Q: The target is the protealysin inhibitor emfourin from Geodermatophilus: MTQRIQVEVTRTGGFGGLMTSRSADTDALPPEDARRLAELVDGLDLEALRIPPGRTRPVPDAFQYDISISRAGEHVRLRLHDPDVPAELRPLIQFVLQRT

The starting binder is a nanobody, numbered sequentially along its chain: QVQLQESGGGLVAAGGSLRLSCAASGNIFNFARMGWYRQAPGKERELVASIGRLGFANYADSVKGRFTISRDNAKNTVYLAMASLKPEDTAVYYCAAEDFEGTVVSRLFGPEYDYWGQGTQVTVSS

This is the structural model for those sequences.
């Protein structure tokens, strides 16, 4: 059995300061979606995502992303602005934000 | 800056129930995760339960099915409902929170939360 994975994404910003929060949990998803979530998370190097925040500069009206990932006793929290979002995270962000 | 204040501890007989509260001085939605830890005499502090911004809860195996963590954003408060209490649950219970300042990888069951309360004693008599 794969480890339970829980992901929360909050996107803030854009014109008007909109906020969208979505979540995904492998224990609550249909099997195909749970596999996809696991692939997206297992494909990340979480230690490599520990990027020093000194070069994060907000662009007016750009999105900010608050991302929480929990798996196998590990917890990662990230606050990133759109120009600095690592490319490998974007499929995960998109997958979670598209959930209803 | 953020202050956490626990309440609801006390003495209770085995099999009884208590509800702990943790009131925050700020908006708890700003935290990535909040949780409850406990420390019994002579033991290391251990995670009891935690809850994410959107309500995902995690529990230590020793309390699953007996304890429930919940949050009330309007009151800026996190609760720990404890049922079927055992003498082994006797400990000081601490509220803790982590925010989104910077990028952090931490252990879900580790002691690396950013903010801590002073603790509240729970004593379960046999």
């Amino acid at each position: 059995m794969t480890q339970r994975i829980q992901v929360e994404v909050t996107r803030t910003g854009g014109f008007g300061g909109l906020m969208t929060s979505r979540s995904a949990d492998t224990d609550a998803l249909p099997p195909e979606d749970a596999r996809r979530l696991a692939e997206l998370v297992d494909g990340l190097d979480l230690e490599a995502l520990r990027i020093p925040p000194g070069r994060t500069r907000p662009v007016p009206d750009a999105f900010q992303y608050d991302i929480s990932i929990s798996r196998a006793g590990e917890h990662v929290r990230l606050r990133l602005h759109d120009p600095d979002v690592p490319a490998e995270l974007r499929p995960l962000i998109q997958f979670v934000l598209q959930r209803t | 800056q953020v202050q956490l204040q626990e309440s609801g501890g006390g003495l209770v007989a085995a099999g009884g129930s208590l509800r702990l509260s943790c009131a925050a001085s700020g908006n708890i939605f700003n935290f990535a995760r909040m949780g409850w830890y406990r420390q019994a005499p002579g033991k290391e502090r251990e995670l009891v339960a935690s809850i994410g911004r959107l309500g995902f809860a995690n529990y230590a195996d020793s309390v699953k099915g007996r304890f429930t963590i919940s949050r009330d954003n309007a009151k800026n408060t996190v609760y720990l409902a404890m049922a079927s209490l055992k003498p082994e649950d006797t400990a000081v219970y601490y509220c803790a929170a982590e925010d989104f300042e910077g990028t952090v990888v931490s252990r879900l069951f580790g002691p690396e939360y950013d903010y801590w309360g002073q603790g509240t004693q729970v004593t379960v008599s046999s």

Where does it sit?

A: Mainly on the target's strands, with CDR2 near E8 and CDR3 running along G73 to R79 and reaching the helix at R50. All structures and binding effects here are computed, and they may be mistaken.

Q: What does G102K do in CDR3?

A: The glycine only grazes target P53, R77 and R79. The variant is a poorer predicted binder, with no reliable placement on the target. Lysine may bring unwelcome bulk and positive charge beside the arginines.

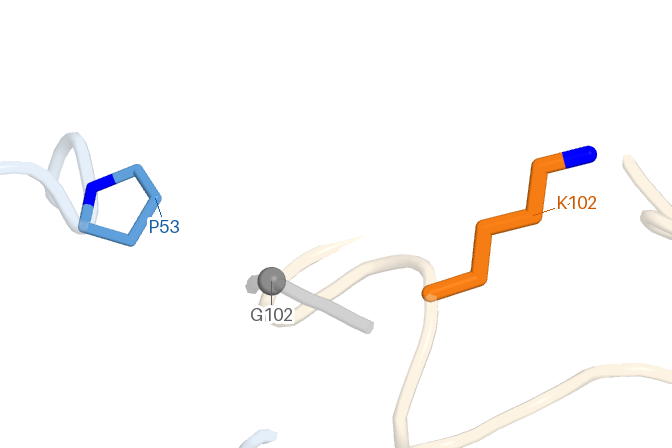
G102K overlaid near P53, with the old residue gray, the new one orange and the target blue. Only one of the repeated predictions is pictured each time, with dashes for its possible hydrogen bonds; the text follows the consensus of the predictions, so the two can differ.

Q: And D114Y, also in CDR3?

A: D114 forms a salt bridge with target R77. With tyrosine, the nanobody is predicted to bind more weakly and its position becomes uncertain, probably because a neutral ring cannot replace the charge pairing.

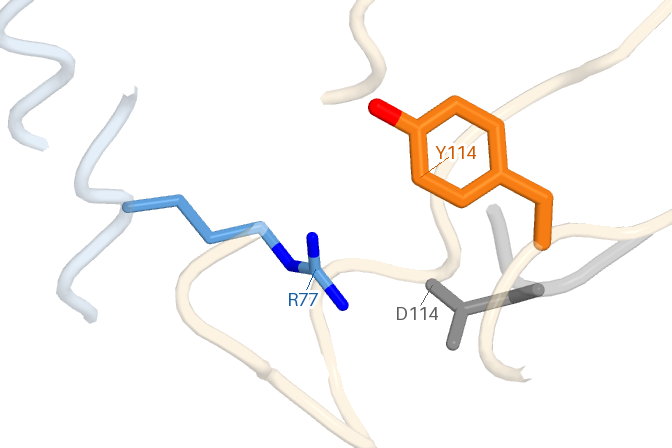
D114Y overlaid beside target R77.

Q: How about R33Y in CDR1?

A: R33 brushes target S70 and H75. The model makes this variant less likely to bind and gives no dependable structure. Such faint contacts do not explain the loss.

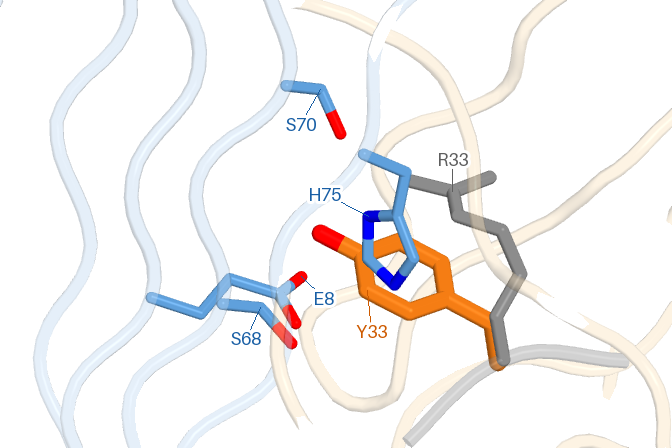
R33Y overlaid near target E8, S68, S70 and H75.

Q: What happens with S106V in CDR3?

A: S106 hydrogen-bonds to the backbone of target H75 through both its own backbone and its hydroxyl. Predicted binding weakens, and the docking is unclear. Valine lacks the hydroxyl, and its branch may crowd the paired backbones.

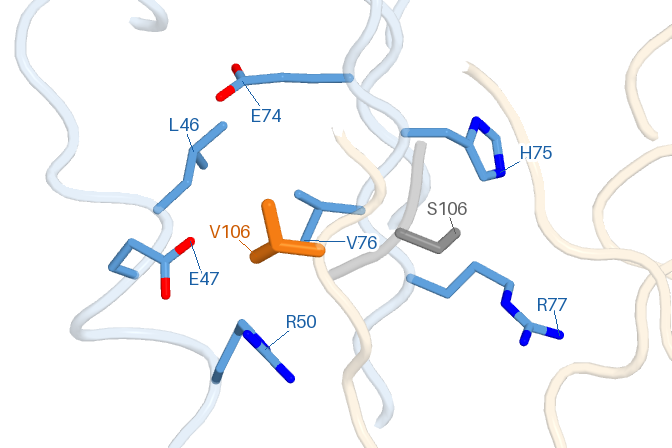
S106V with target E74, H75 and V76.

Q: What about F100L in the same loop?

A: F100 rests against target D66, R77, L78 and R79. Leucine gives a poorer predicted binder with no trustworthy arrangement. A flat ring probably covers this arginine-flanked surface better than a smaller, branched group.

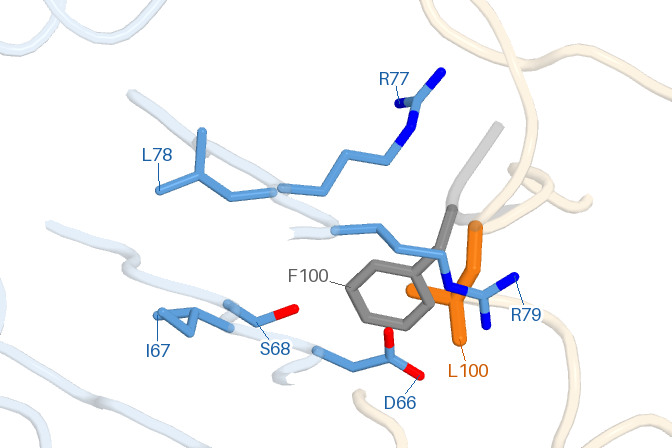
F100L overlaid among target D66, R77, L78 and R79.

Q: And T103N, a little further along?

A: T103 lies against target R50 and L78. This variant is predicted to bind more tightly and becomes the best design so far. Asparagine touches target P53 and L78 and hydrogen-bonds to the backbone of R79, while binder E101 and G102 gain backbone hydrogen bonds to R77. The amide's longer reach seems to anchor the loop.

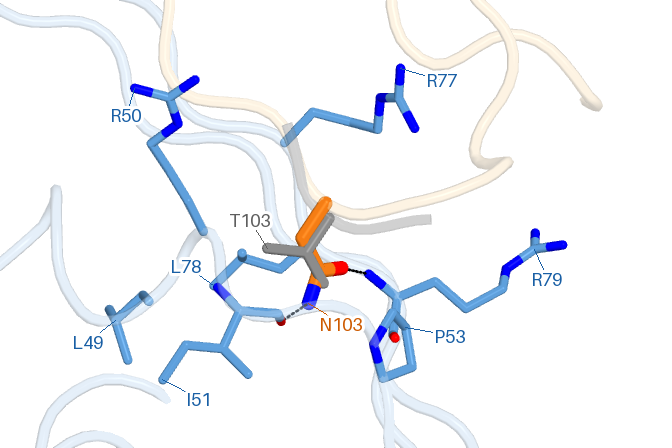
T103N with target R50, P53, L78 and R79.

Q: With N103 in place, what does R53L do in CDR2?

A: R53 hydrogen-bonds to target T10, bonds to E8 through its backbone and forms a salt bridge with D66, although the like-charged R79 is close. The variant is far less likely to bind, by the model, and has no convincing placement. Leucine can make neither side-chain bond, and these apparently outweigh any repulsion from R79.

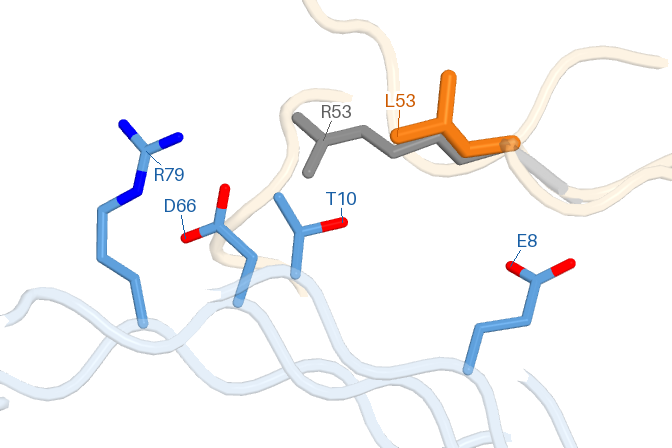
R53L overlaid near target E8, T10, D66 and R79.

Q: How does G102Q fare?

A: The backbone of G102 now hydrogen-bonds to target R77. Glutamine makes a much poorer predicted binder, with an unresolved binding mode. Since it is neutral, positive charge cannot be the whole difficulty here; a side chain may disturb the loop's shape.

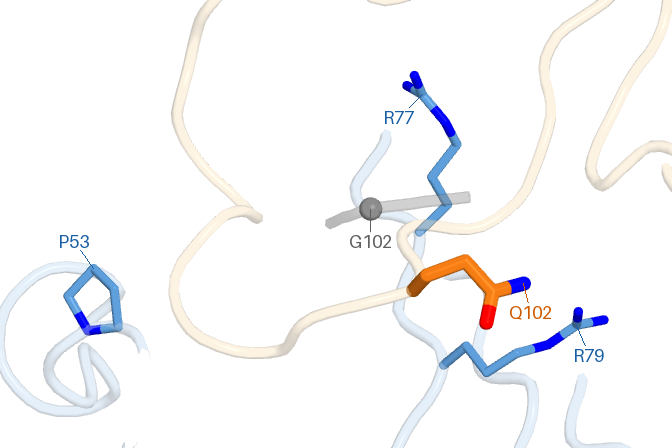
G102Q with target P53, R77 and R79.

Q: What about G52T in CDR2?

A: G52 hardly reaches target E8. Predicted binding is far tighter, making T103N/G52T the best design so far. Threonine hydrogen-bonds to E8, binder R33 gains a hydrogen bond to target H75, and F100 reaches target I67. Binder R53 loses its backbone bond to E8, and F56 its contact with target A24. The hydroxyl probably fills a gap with a good partner for the carboxylate.

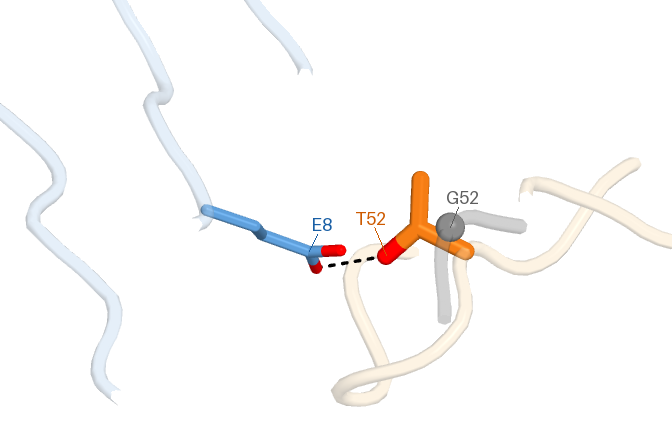
G52T beside target E8.

Q: And V104T in CDR3?

A: In this design's model, V104 has no consistent target contact. The prediction is essentially unchanged, so valine stays. T104 pairs its backbone with that of target R77, and binder V105 touches target E47. Valine made the same backbone bond at the start, so the hydroxyl seems to add little.

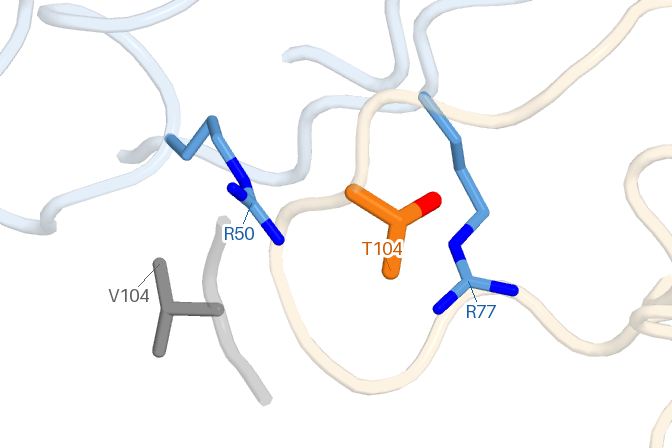
V104T near target R50 and R77, with the earlier binder overlaid.

Q: What does G102E do?

A: Here the glycine makes no lasting contact. Predicted binding stays about level, and the edit is not kept. E102 leans on target R79, binder E101 gains a salt bridge to R77 and a backbone bond to R79, and L108 reaches target L46. However, the bond from binder R33 to H75 and a salt bridge from D99 to R77 disappear. Negative charge may offset the cost of a side chain, though lysine and glutamine were tried before T52 was present.

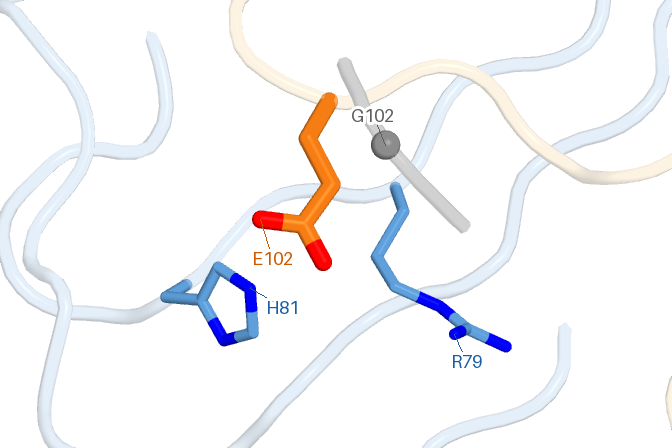
G102E near target R79 and H81, with the earlier binder overlaid.

Q: How does F100L fare alongside T52 and N103?

A: F100 now spans target D66, I67 and R77 to R79. The variant is predicted to bind far more weakly, with no credible complex. The ring's broad coverage appears important in both settings.

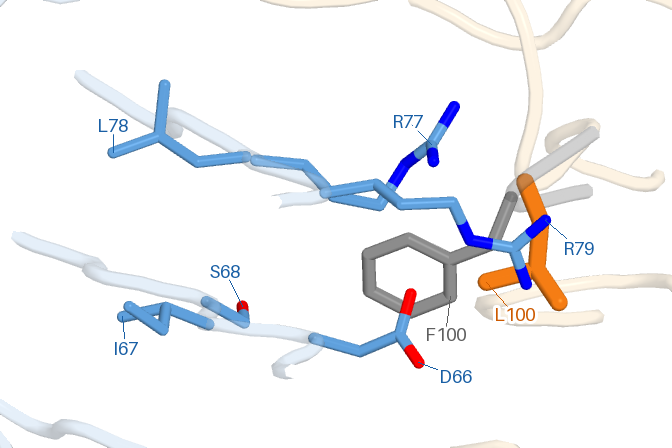
F100L among target D66, I67, R77, L78 and R79.

Q: What about F109D in CDR3?

A: F109 has no regular contact with the target. The variant is a better predicted binder and becomes the best design so far. Aspartate has no such contact either, and binder D99 loses its salt bridge to target R77, so the contacts do not explain the gain. Loop shape or overall charge might contribute.

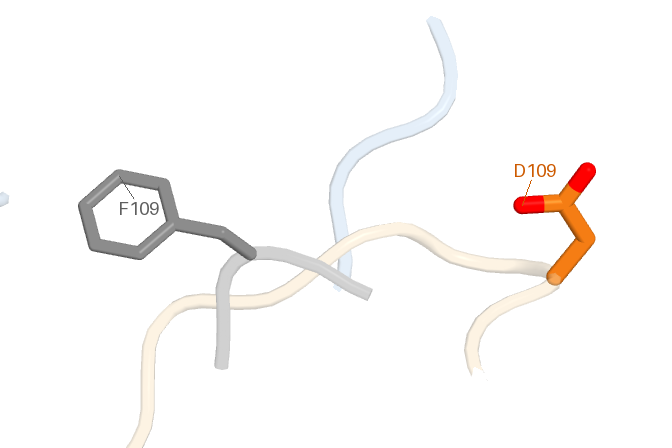
F109D with the earlier binder overlaid and no target residue close enough to draw.

Q: With D109 carried forward, what does the reversal N103T do?

A: N103 hydrogen-bonds to the backbones of target L49 and R79 and touches R50 and L78. Binding is predicted to weaken. Threonine keeps only the L78 contact, and binder V105 loses target L46, which supports the idea of the amide as an anchor.

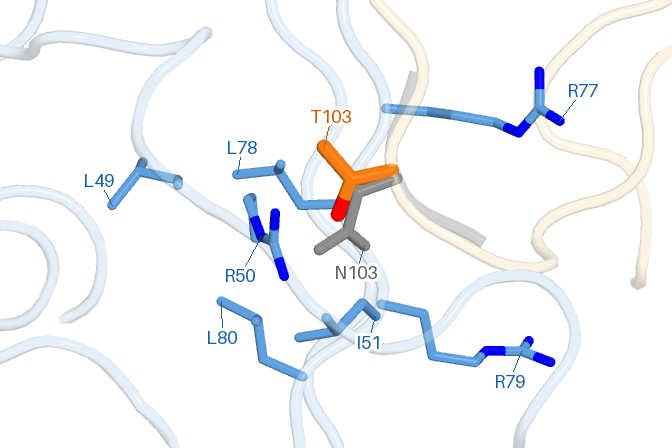
N103T with target L49, R50, L78 and R79.

Q: And V104E?

A: In the current model, V104 lies against target R77 and pairs with its backbone. The variant is about as likely to bind, so valine remains. Glutamate preserves those contacts and adds a salt bridge to target R50, but binder N103 loses its bond to L49. The changes may cancel.

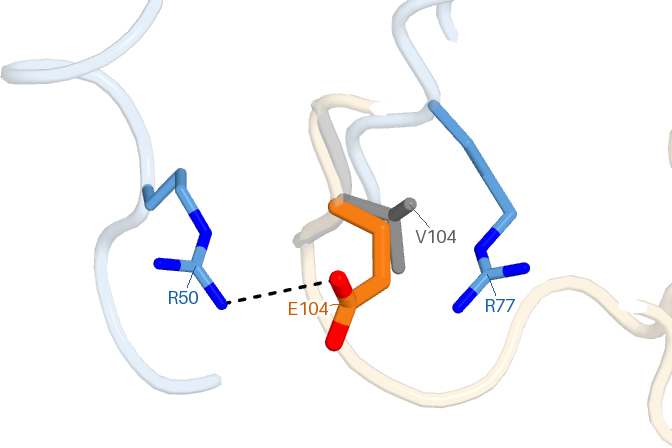
V104E with target R50 and R77.

Q: What happens with F29L in CDR1?

A: F29 sits against target M19. The result is a poorer predicted binder. Leucine makes no stable contact, presumably because it lacks the ring's reach toward the methionine.

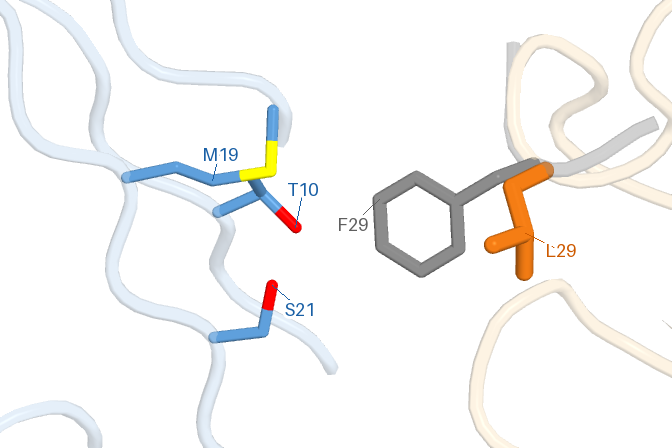
F29L near target T10, M19 and S21.

Q: How about L108V in CDR3?

A: L108 touches target G73 and bonds with it backbone to backbone. The model sees no real difference, and leucine stays. Valine retains both interactions and adds target E74 and H75, while binder F100 loses L78 and V105 loses L46. The backbone bond may matter more than side-chain size.

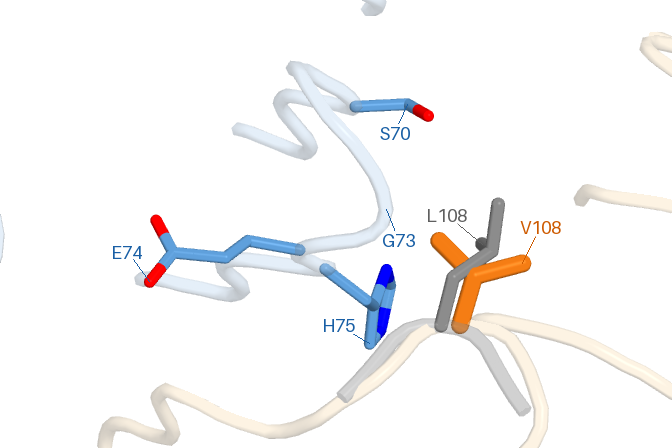
L108V with target G73, E74 and H75.

Q: And V105I?

A: V105 nestles among target L46, R50 and V76. Predicted binding holds steady, so the edit is dropped. Isoleucine also reaches target E47, but binder A32 loses R77 and N103 loses its bond to L49. The extra carbon seems to fit without net benefit.

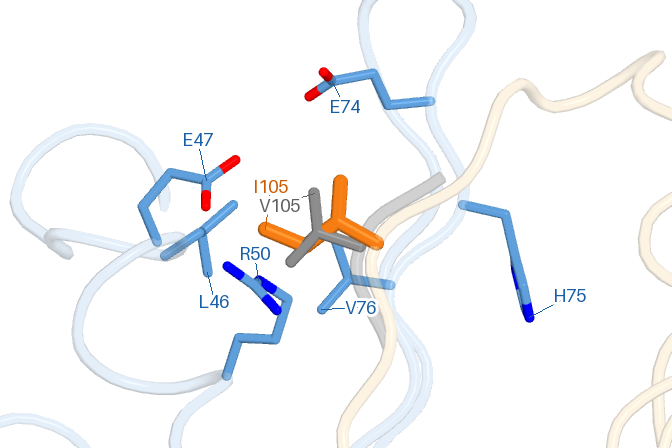
V105I with target L46, E47, R50 and V76.

Q: What does R33T do in CDR1?

A: R33 now lies against target H75 and hydrogen-bonds to it. The variant is less likely to bind, by the model. Threonine only skims H75, binder F100 loses its I67 contact and a backbone bond to R79, and N103 loses its bond to L49. As tyrosine also did worse, arginine's long, flexible, charged side chain may be what suits this spot.

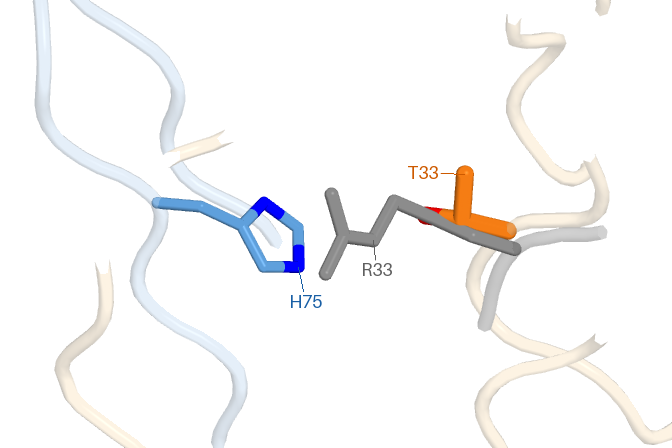
R33T beside target H75.

Q: Which design comes out best overall?

A: G52T/T103N/F109D, which is predicted to bind far more tightly than the start and has a confidently modelled interface: QVQLQESGGGLVAAGGSLRLSCAASGNIFNFARMGWYRQAPGKERELVASITRLGFANYADSVKGRFTISRDNAKNTVYLAMASLKPEDTAVYYCAAEDFEGNVVSRLDGPEYDYWGQGTQVTVSS

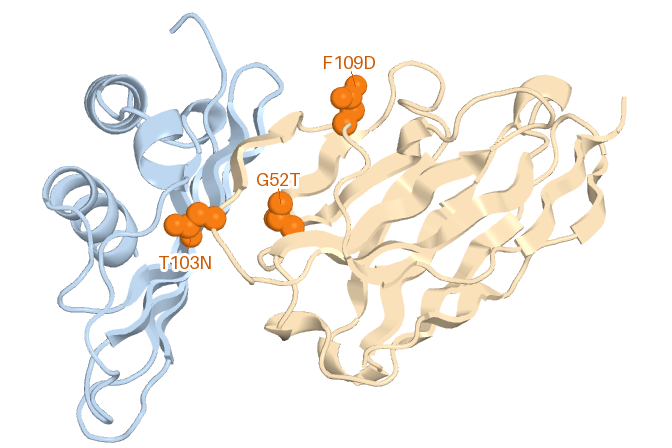
The final complex, with the target pale blue, the binder pale orange and the changed side chains as orange spheres.

Q: What does this target want from a binder?

A: The predictions favor a CDR3 that pairs its backbone with target G73, H75 and R77, with an aromatic ring at binder position 100 and an asparagine at 103 reaching the target's backbone. In CDR2 they favor threonine at 52 for target E8 and arginine at 53 for T10 and D66. In CDR1 they favor phenylalanine at 29 for target M19 and arginine at 33 for H75. Serine at 106 and aspartate at 114 are worth keeping, and aspartate at 109 helps for unclear reasons.

Binder positions 104, 105 and 108 tolerate the edits tried, but extra contacts there bring no predicted gain. The models argue against swapping the phenylalanines at 29 or 100 for leucine, removing the charge at 33, 53 or 114, or putting lysine or glutamine at 102.